Sequence edits in a nanobody designed against an exosome protein from Nitrososphaerota

Target (possibly a single domain of the protein): MTLSTSIHIVAHATEDVPKILQKINDVFSIPKEKILVSSAEGHWGNEISLIKADCGHKESKVLLERIISNLKIGEKKFLLQSISNSFDEKDNFYIRLNKQSMCKGAISLSEHDSIRIRFKAIKEFNQNNKFRDHVMSLFTKK

Starting nanobody (both chains are numbered sequentially): QVQLVESGGGLVQVGGSLRLSCVVSGSSFSLNLMGWYRQAPGKRREMVADITEEDIVTYAGSVKGRFTISRDNAKKTSYLQMNNVKPEDTGVYYCRLESVGIYWGQGTQVTVSS

Structure prediction before any mutation:
Amino acid sequence: MTLSTSIHIVAHATEDVPKILQKINDVFSIPKEKILVSSAEGHWGNEISLIKADCGHKESKVLLERIISNLKIGEKKFLLQSISNSFDEKDNFYIRLNKQSMCKGAISLSEHDSIRIRFKAIKEFNQNNKFRDHVMSLFTKK
Amino acid sequence: QVQLVESGGGLVQVGGSLRLSCVVSGSSFSLNLMGWYRQAPGKRREMVADITEEDIVTYAGSVKGRFTISRDNAKKTSYLQMNNVKPEDTGVYYCRLESVGIYWGQGTQVTVSS
Repeated sequence: MTLSTSIHIVAHATEDVPKILQKINDVFSIPKEKILVSSAEGHWGNEISLIKADCGHKESKVLLERIISNLKIGEKKFLLQSISNSFDEKDNFYIRLNKQSMCKGAISLSEHDSIRIRFKAIKEFNQNNKFRDHVMSLFTKK
Repeated sequence: QVQLVESGGGLVQVGGSLRLSCVVSGSSFSLNLMGWYRQAPGKRREMVADITEEDIVTYAGSVKGRFTISRDNAKKTSYLQMNNVKPEDTGVYYCRLESVGIYWGQGTQVTVSS
């Protein structure tokens, strides 16, 4: 089973983009050369930065396990109770993390202004159910 | 108990207009990404439009310039304004919310008649 990861972050004009990039490196172990920054215009004409990072298999496996293992017990229970809602129609696994917490070195879920993370199992030969089962097993580890 | 309820579907003549609405209820969490997908008979469900909480919009090439997505955060509602509709726009339109999880509405039928 081969995994890949995409990470999307929106940084508003008042946010410290260099700090966010450093924390992506520190917390997620993603090299800065794999992080792309571009600009976009929000609804009110304000400038925002779009931060994207992509990970290969080795980094993706470590990241998936690290994120789930660092969630609080209540957060794990919340996600597990409705775990099918964390997968899209292609069985990609999505999780949204708190951007401000990441900037302080922590991993927690966010309801807004979040870090959007998608995990995709690249090997498609009847493997989609295996990825879903694998993710669920990580939530039940002690 | 997150529920997404679509409304506004129905019959519309080619070249006409229709406005779809999707109300999110039973949730206290942020509406990070709201979207509209559609599925025609015998085809895969496809993305039509989505809008982030920063109002960054993305459209499928087949609807760009004809459809407009918008949102009203106070009403927890997403809108899809469909203008200059074509027969290929016929299908079931689903509202999608991506937040702490991914949620779907039950769908609303849009039928474009000549």

All structures and binding outcomes here come from computation, and none has been measured.

1. Mutant L33Y/Y103N scores far below the starting design, which remains the template. In the template, binder Leu33 (CDR1) only grazes target Arg96, and binder Tyr103 (CDR3) only grazes target Asn85. The mutant cannot be placed on the target with confidence. Such light contacts do not explain so large a loss, and the edits cannot be judged separately.

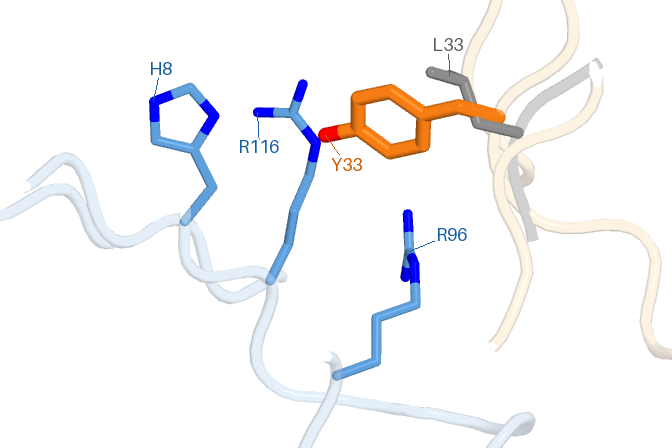
L33Y near target His8, Arg96 and Arg116, with the old side chain in gray, the new one in orange and target residues in blue. Each close-up shows one of several predicted models, with close polar atoms joined by dashes; the discussion ignores those that don't recur across predictions.

2. L33K/R96H is predicted to be strongly deleterious and is discarded. Binder Arg96, in CDR3, has only marginal contact with target Asp88, as binder Leu33 does with the target's own Arg96. No reliable pose emerges. Lys33 could bring a positive charge near that target arginine, but this mutant and the previous one may simply both miss a structural role of Leu33.

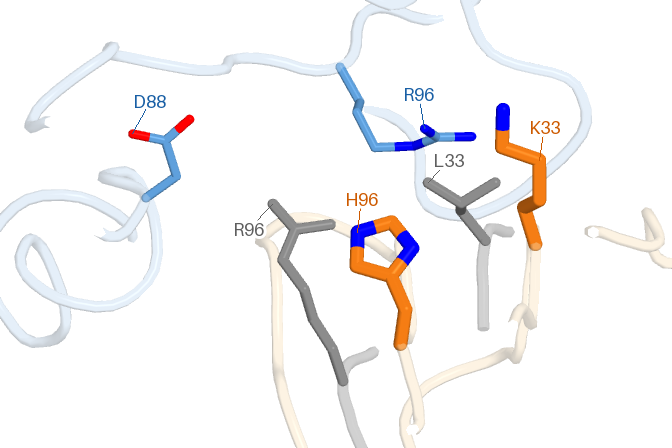
L33K/R96H with target Asp88 and Arg96.

3. For S30A/E98D/S99L, the predicted effect is strongly negative, and the template stands. Binder Ser30 (CDR1) hydrogen-bonds to the backbone of target Glu111. In CDR3, Glu98 forms salt bridges with target Arg96 and Arg116 and lies against Tyr94, while the Ser99 backbone bonds to target Arg96. The mutant has no dependable binding mode. The shorter aspartate may fall short of the arginines, although the lost serine hydroxyls could also matter.

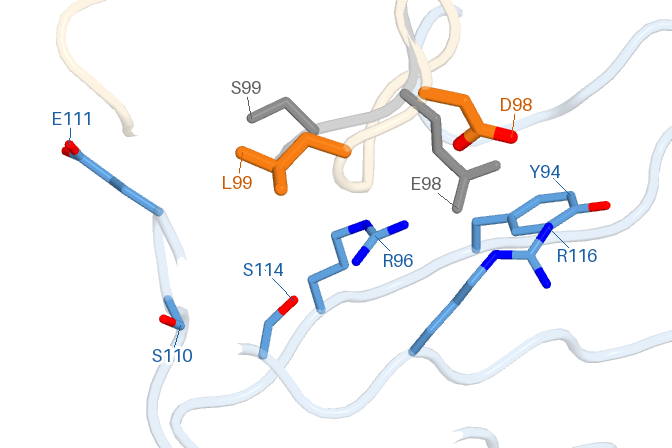
E98D/S99L overlaid on the template's pose, near target Tyr94, Arg96, Glu111 and Arg116.

4. Y103H underperforms the template in silico and is dropped. Histidine, like tyrosine, merely brushes target Asn85, so the contacts do not account for the decline. Binder Tyr103 may matter more for supporting CDR3 than for touching the target.

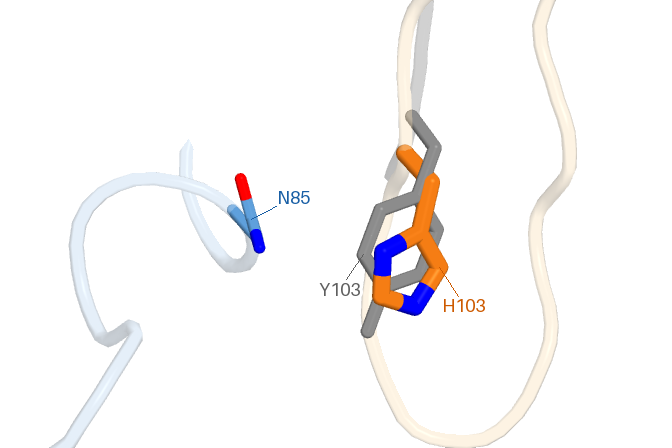
Y103H beside target Asn85.

5. With N32P, predicted affinity increases, and the mutant becomes the template. Asn32 in the binder's CDR1 rests against Arg96 on a target strand. Proline keeps that contact and also reaches Glu111 in a target loop. Its ring restricts the backbone and may hold CDR1 in a shape that suits this surface.

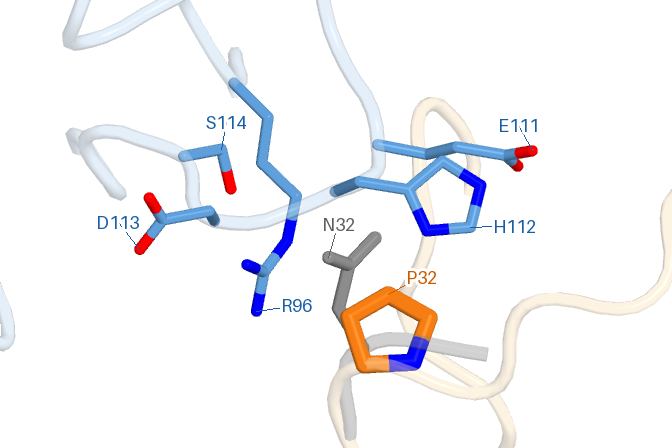
N32P with target Arg96, Glu111 and His112.

6. S28P/D55A scores below the template and is not kept. In CDR1, binder Ser28 hydrogen-bonds to target Glu111, whereas proline can only lean against it. In CDR2, Asp55 bonds to and packs against target His43, which alanine hardly reaches. Binder Glu53 also loses its hydrogen bond to the backbone of target Asp113. The loss of polar contacts is a plausible cause, but neither edit is isolated.

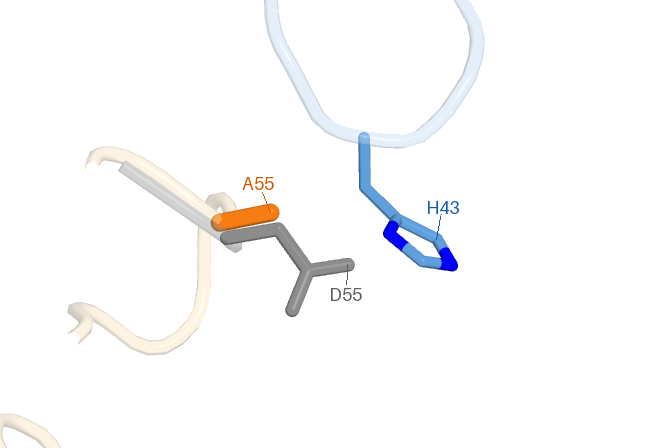
D55A beside target His43.

7. E53N/D55G/V100I outperforms the template in silico and replaces it. In CDR2, Asn53 gives up the bond from Glu53 to the target Asp113 backbone, and Gly55 retains little contact with target His43. In CDR3, Ile100 keeps valine's contacts with target Phe78 and Glu111 and adds Ser110. Binder Ser30 regains its bond to the Glu111 backbone. Fuller packing by isoleucine, or less negative charge near target Asp113, may outweigh the losses. Similar CDR2 bonds disappear in mutant 6, which suggests that their loss is not necessarily harmful.

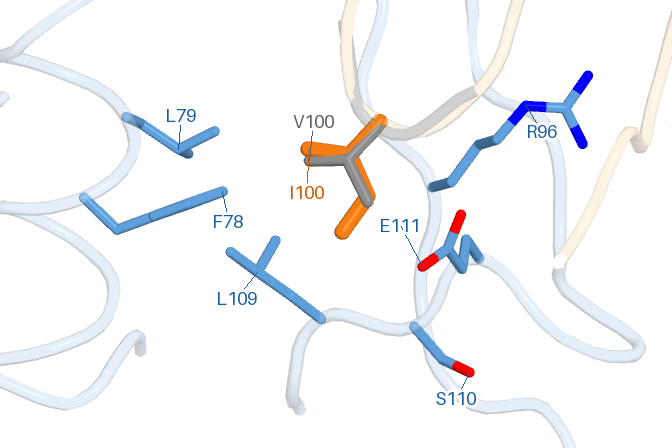
V100I among target Phe78, Leu109, Ser110 and Glu111.

8. I56W/G101L is predicted to be beneficial, and both edits enter the template. Binder Ile56 (CDR2) touches only target Ile48, while tryptophan spans Ala40, Ile48 and Leu50, a nonpolar patch on the target's strands. Gly101 (CDR3) just skims target Asn85, while leucine packs against Phe78, Ser82 and Asn85. CDR2 also rearranges: the backbone hydrogen bond with target His43 passes from binder Glu54 to Gly55, the Glu54 backbone bonds to target Asn46, and binder Ile51 meets His43. Both larger side chains probably bury more surface, but their shares of the gain are unknown.

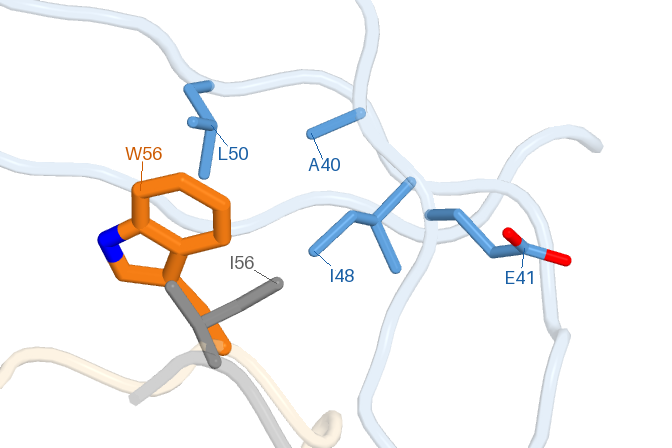
I56W with target Ala40, Ile48 and Leu50.

9. The predicted effect of F29S/V57I/I102L is neutral, so the template is unchanged. Binder Phe29 (CDR1) has only faint contact with target Glu111 and His112, and serine keeps a trace of the former. Ile57 (CDR2) sits against target His43 as valine does. Leu102 (CDR3) preserves the backbone hydrogen bonding to target Asn85 and the packing on Asp88 and Tyr94, and now packs on Asn85 too. The main contacts survive, consistent with the level result.

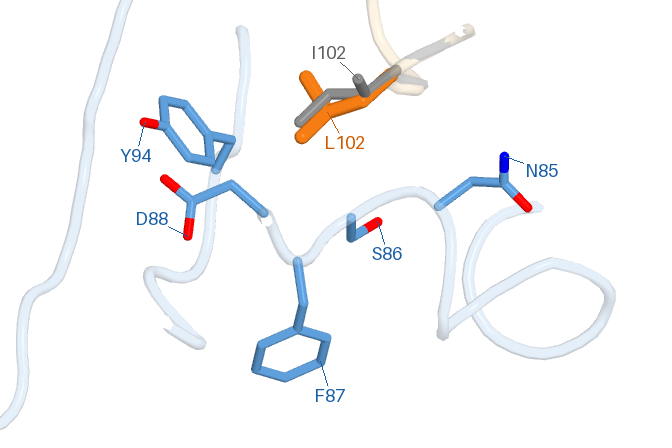
I102L with target Asn85, Asp88 and Tyr94.

10. I102L alone scores level with the template and is not adopted. Leucine again keeps isoleucine's contacts, here adding packing on target Asn85 and Phe87 without predicted benefit. Binder position 102 appears to accept either isomer, perhaps because its hydrogen bonds use the main chain.

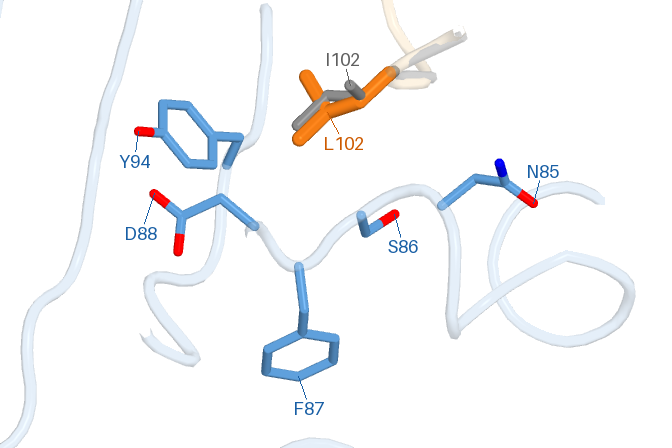
I102L with target Asn85, Phe87, Asp88 and Tyr94.

11. S30P/I100L leaves predicted affinity about the same, and the template is retained. Binder Pro30 loses serine's hydrogen bonds and packing with target Glu111 but still touches His112. Leu100 holds target Phe78, Ser110 and Glu111, though not Leu109, which Ile100 reaches in this template. The Ser30 bonds therefore seem dispensable, unless another effect, such as stiffening by proline, compensates.

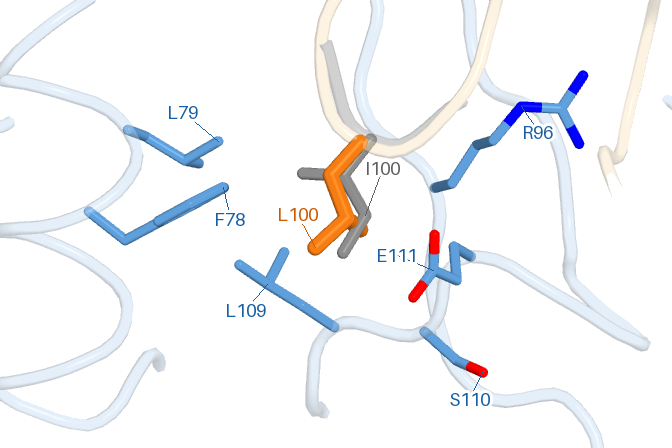
I100L among target Phe78, Leu109, Ser110 and Glu111.

12. Predicted affinity decreases sharply with P32V/I102D, which is rejected. The template's Pro32 packs on target Arg96 and Glu111, and its Ile102 lies against target Asp88 and Tyr94 while bonding to Asn85. The mutant's placement is too uncertain to assign contacts. Aspartate would put a negative charge beside Asp88 where a nonpolar side chain fits, and valine lacks proline's backbone constraint. Either could contribute.

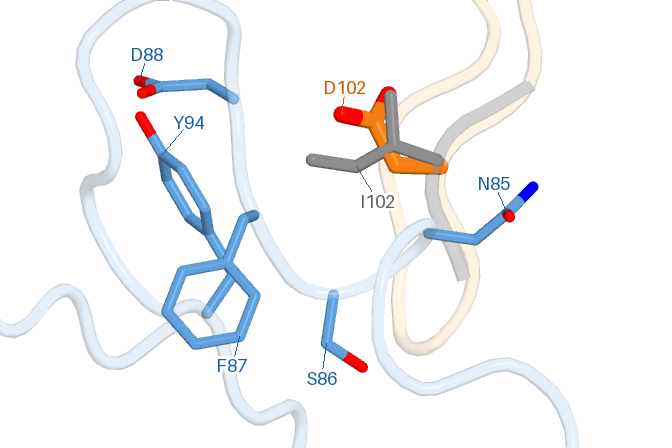
I102D overlaid on the template's pose, near target Asn85, Asp88 and Tyr94.

13. L101S/Y103Q underperforms in silico, leaving the template in place. Binder Ser101 still touches target Asn85 but loses leucine's packing on Phe78 and Ser82. Gln103 has no persistent target contact, and binder Ile102 loses part of its backbone bonding to Asn85. A small polar residue probably covers the Phe78 surface poorly. However, replacing Tyr103 alone is also unfavorable in mutant 4, so position 101 may not bear the whole cost.

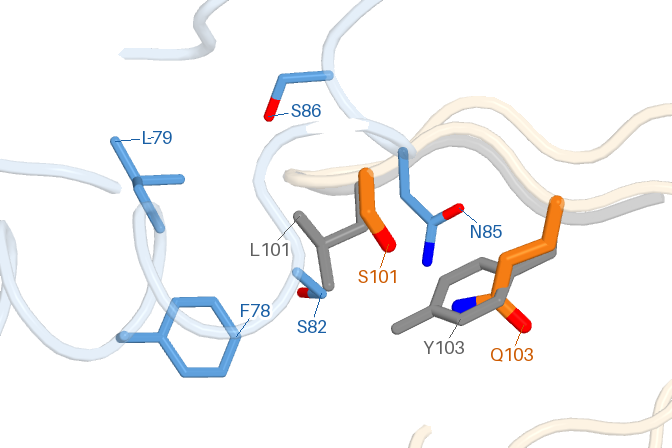
L101S/Y103Q with target Phe78, Ser82 and Asn85.

14. G55Y is predicted to be deleterious and is set aside. Tyrosine packs on target His43, but the main-chain hydrogen bond between binder Gly55 and His43 disappears. So do the contacts of binder Ile51 with His43, Glu54 with target Asn46, and Trp56 with target Ile48. Glycine probably permits a close fit of CDR2 that the bulky ring disturbs.

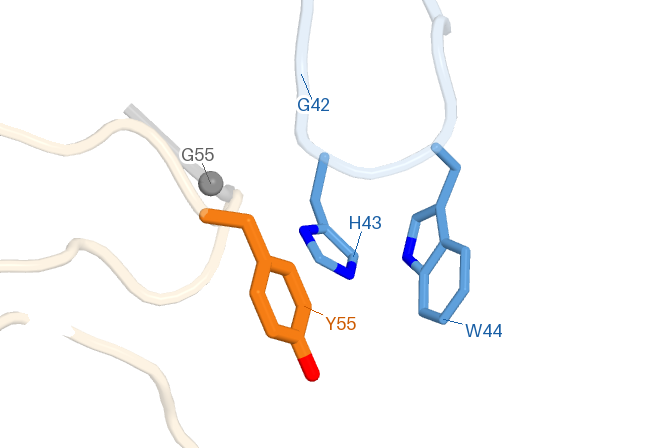
G55Y with target Gly42, His43 and Trp44.

15. For S30Y/S99E/I102M, the predicted effect is negative, and the edits are not carried forward. Binder Tyr30 packs on target Glu111 and His112 without serine's hydrogen bonds. Glu99 keeps the backbone bond to target Arg96 but trades the Ser99 hydrogen bond to Glu111 for a close approach of like charges. Met102 retains isoleucine's contacts and adds target Ser86 and Phe87. Elsewhere, binder Pro32 stops packing on target Arg96, and binder Glu98 on target Tyr94. Repulsion at position 99 is a likely contributor, since mutant 11 tolerates losing the Ser30 bonds, but it is not tested alone.

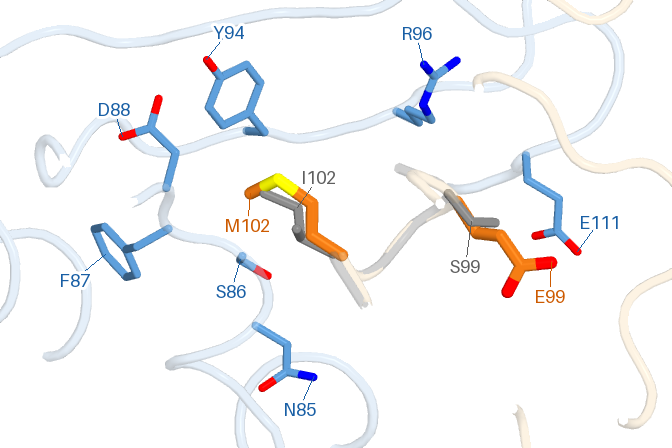
S99E/I102M with target Asn85, Phe87, Asp88, Tyr94, Arg96 and Glu111.

The best design is mutant 8, which carries N32P/E53N/D55G/I56W/V100I/G101L. It scores far above the starting nanobody in silico, and its interface is predicted with confidence.

Final sequence: QVQLVESGGGLVQVGGSLRLSCVVSGSSFSLPLMGWYRQAPGKRREMVADITNEGWVTYAGSVKGRFTISRDNAKKTSYLQMNNVKPEDTGVYYCRLESILIYWGQGTQVTVSS

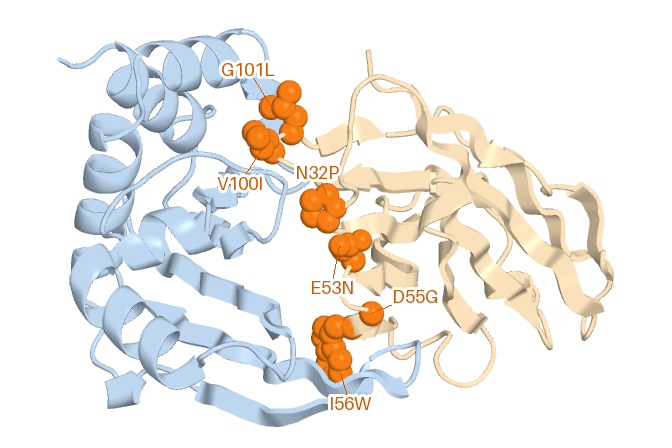
The final complex, with the target in pale blue, the binder in pale orange and side chains that differ from the start as orange spheres.

Against this target, the predictions favor a CDR3 that pairs an acid with a nonpolar stretch. Binder Glu98 bridges target Arg96 and Arg116, and Ser99 bonds to target Arg96 and Glu111. Isoleucine or leucine at binder position 100 and leucine at 101 cover target Phe78 and its surroundings. Isoleucine or leucine at 102 lies on target Asp88 and Tyr94, with its backbone bonded to Asn85.

In CDR1, the predictions favor proline at 32, against target Arg96 and Glu111. Ser28 and Ser30 bond to Glu111, although Ser30 appears replaceable by proline. In CDR2, they favor glycine at 55, for a backbone approach to target His43, and a large nonpolar side chain such as tryptophan at 56, over target Ala40, Ile48 and Leu50.

The modelled outcomes argue against tyrosine at binder position 55 and against replacing Tyr103, despite its slight target contact. More tentatively, because these edits occur only in combinations, they discourage acids at 99 or 102 near the target's Glu111 and Asp88, shortening Glu98, a small polar residue at 101, and changes to binder Leu33 or Arg96.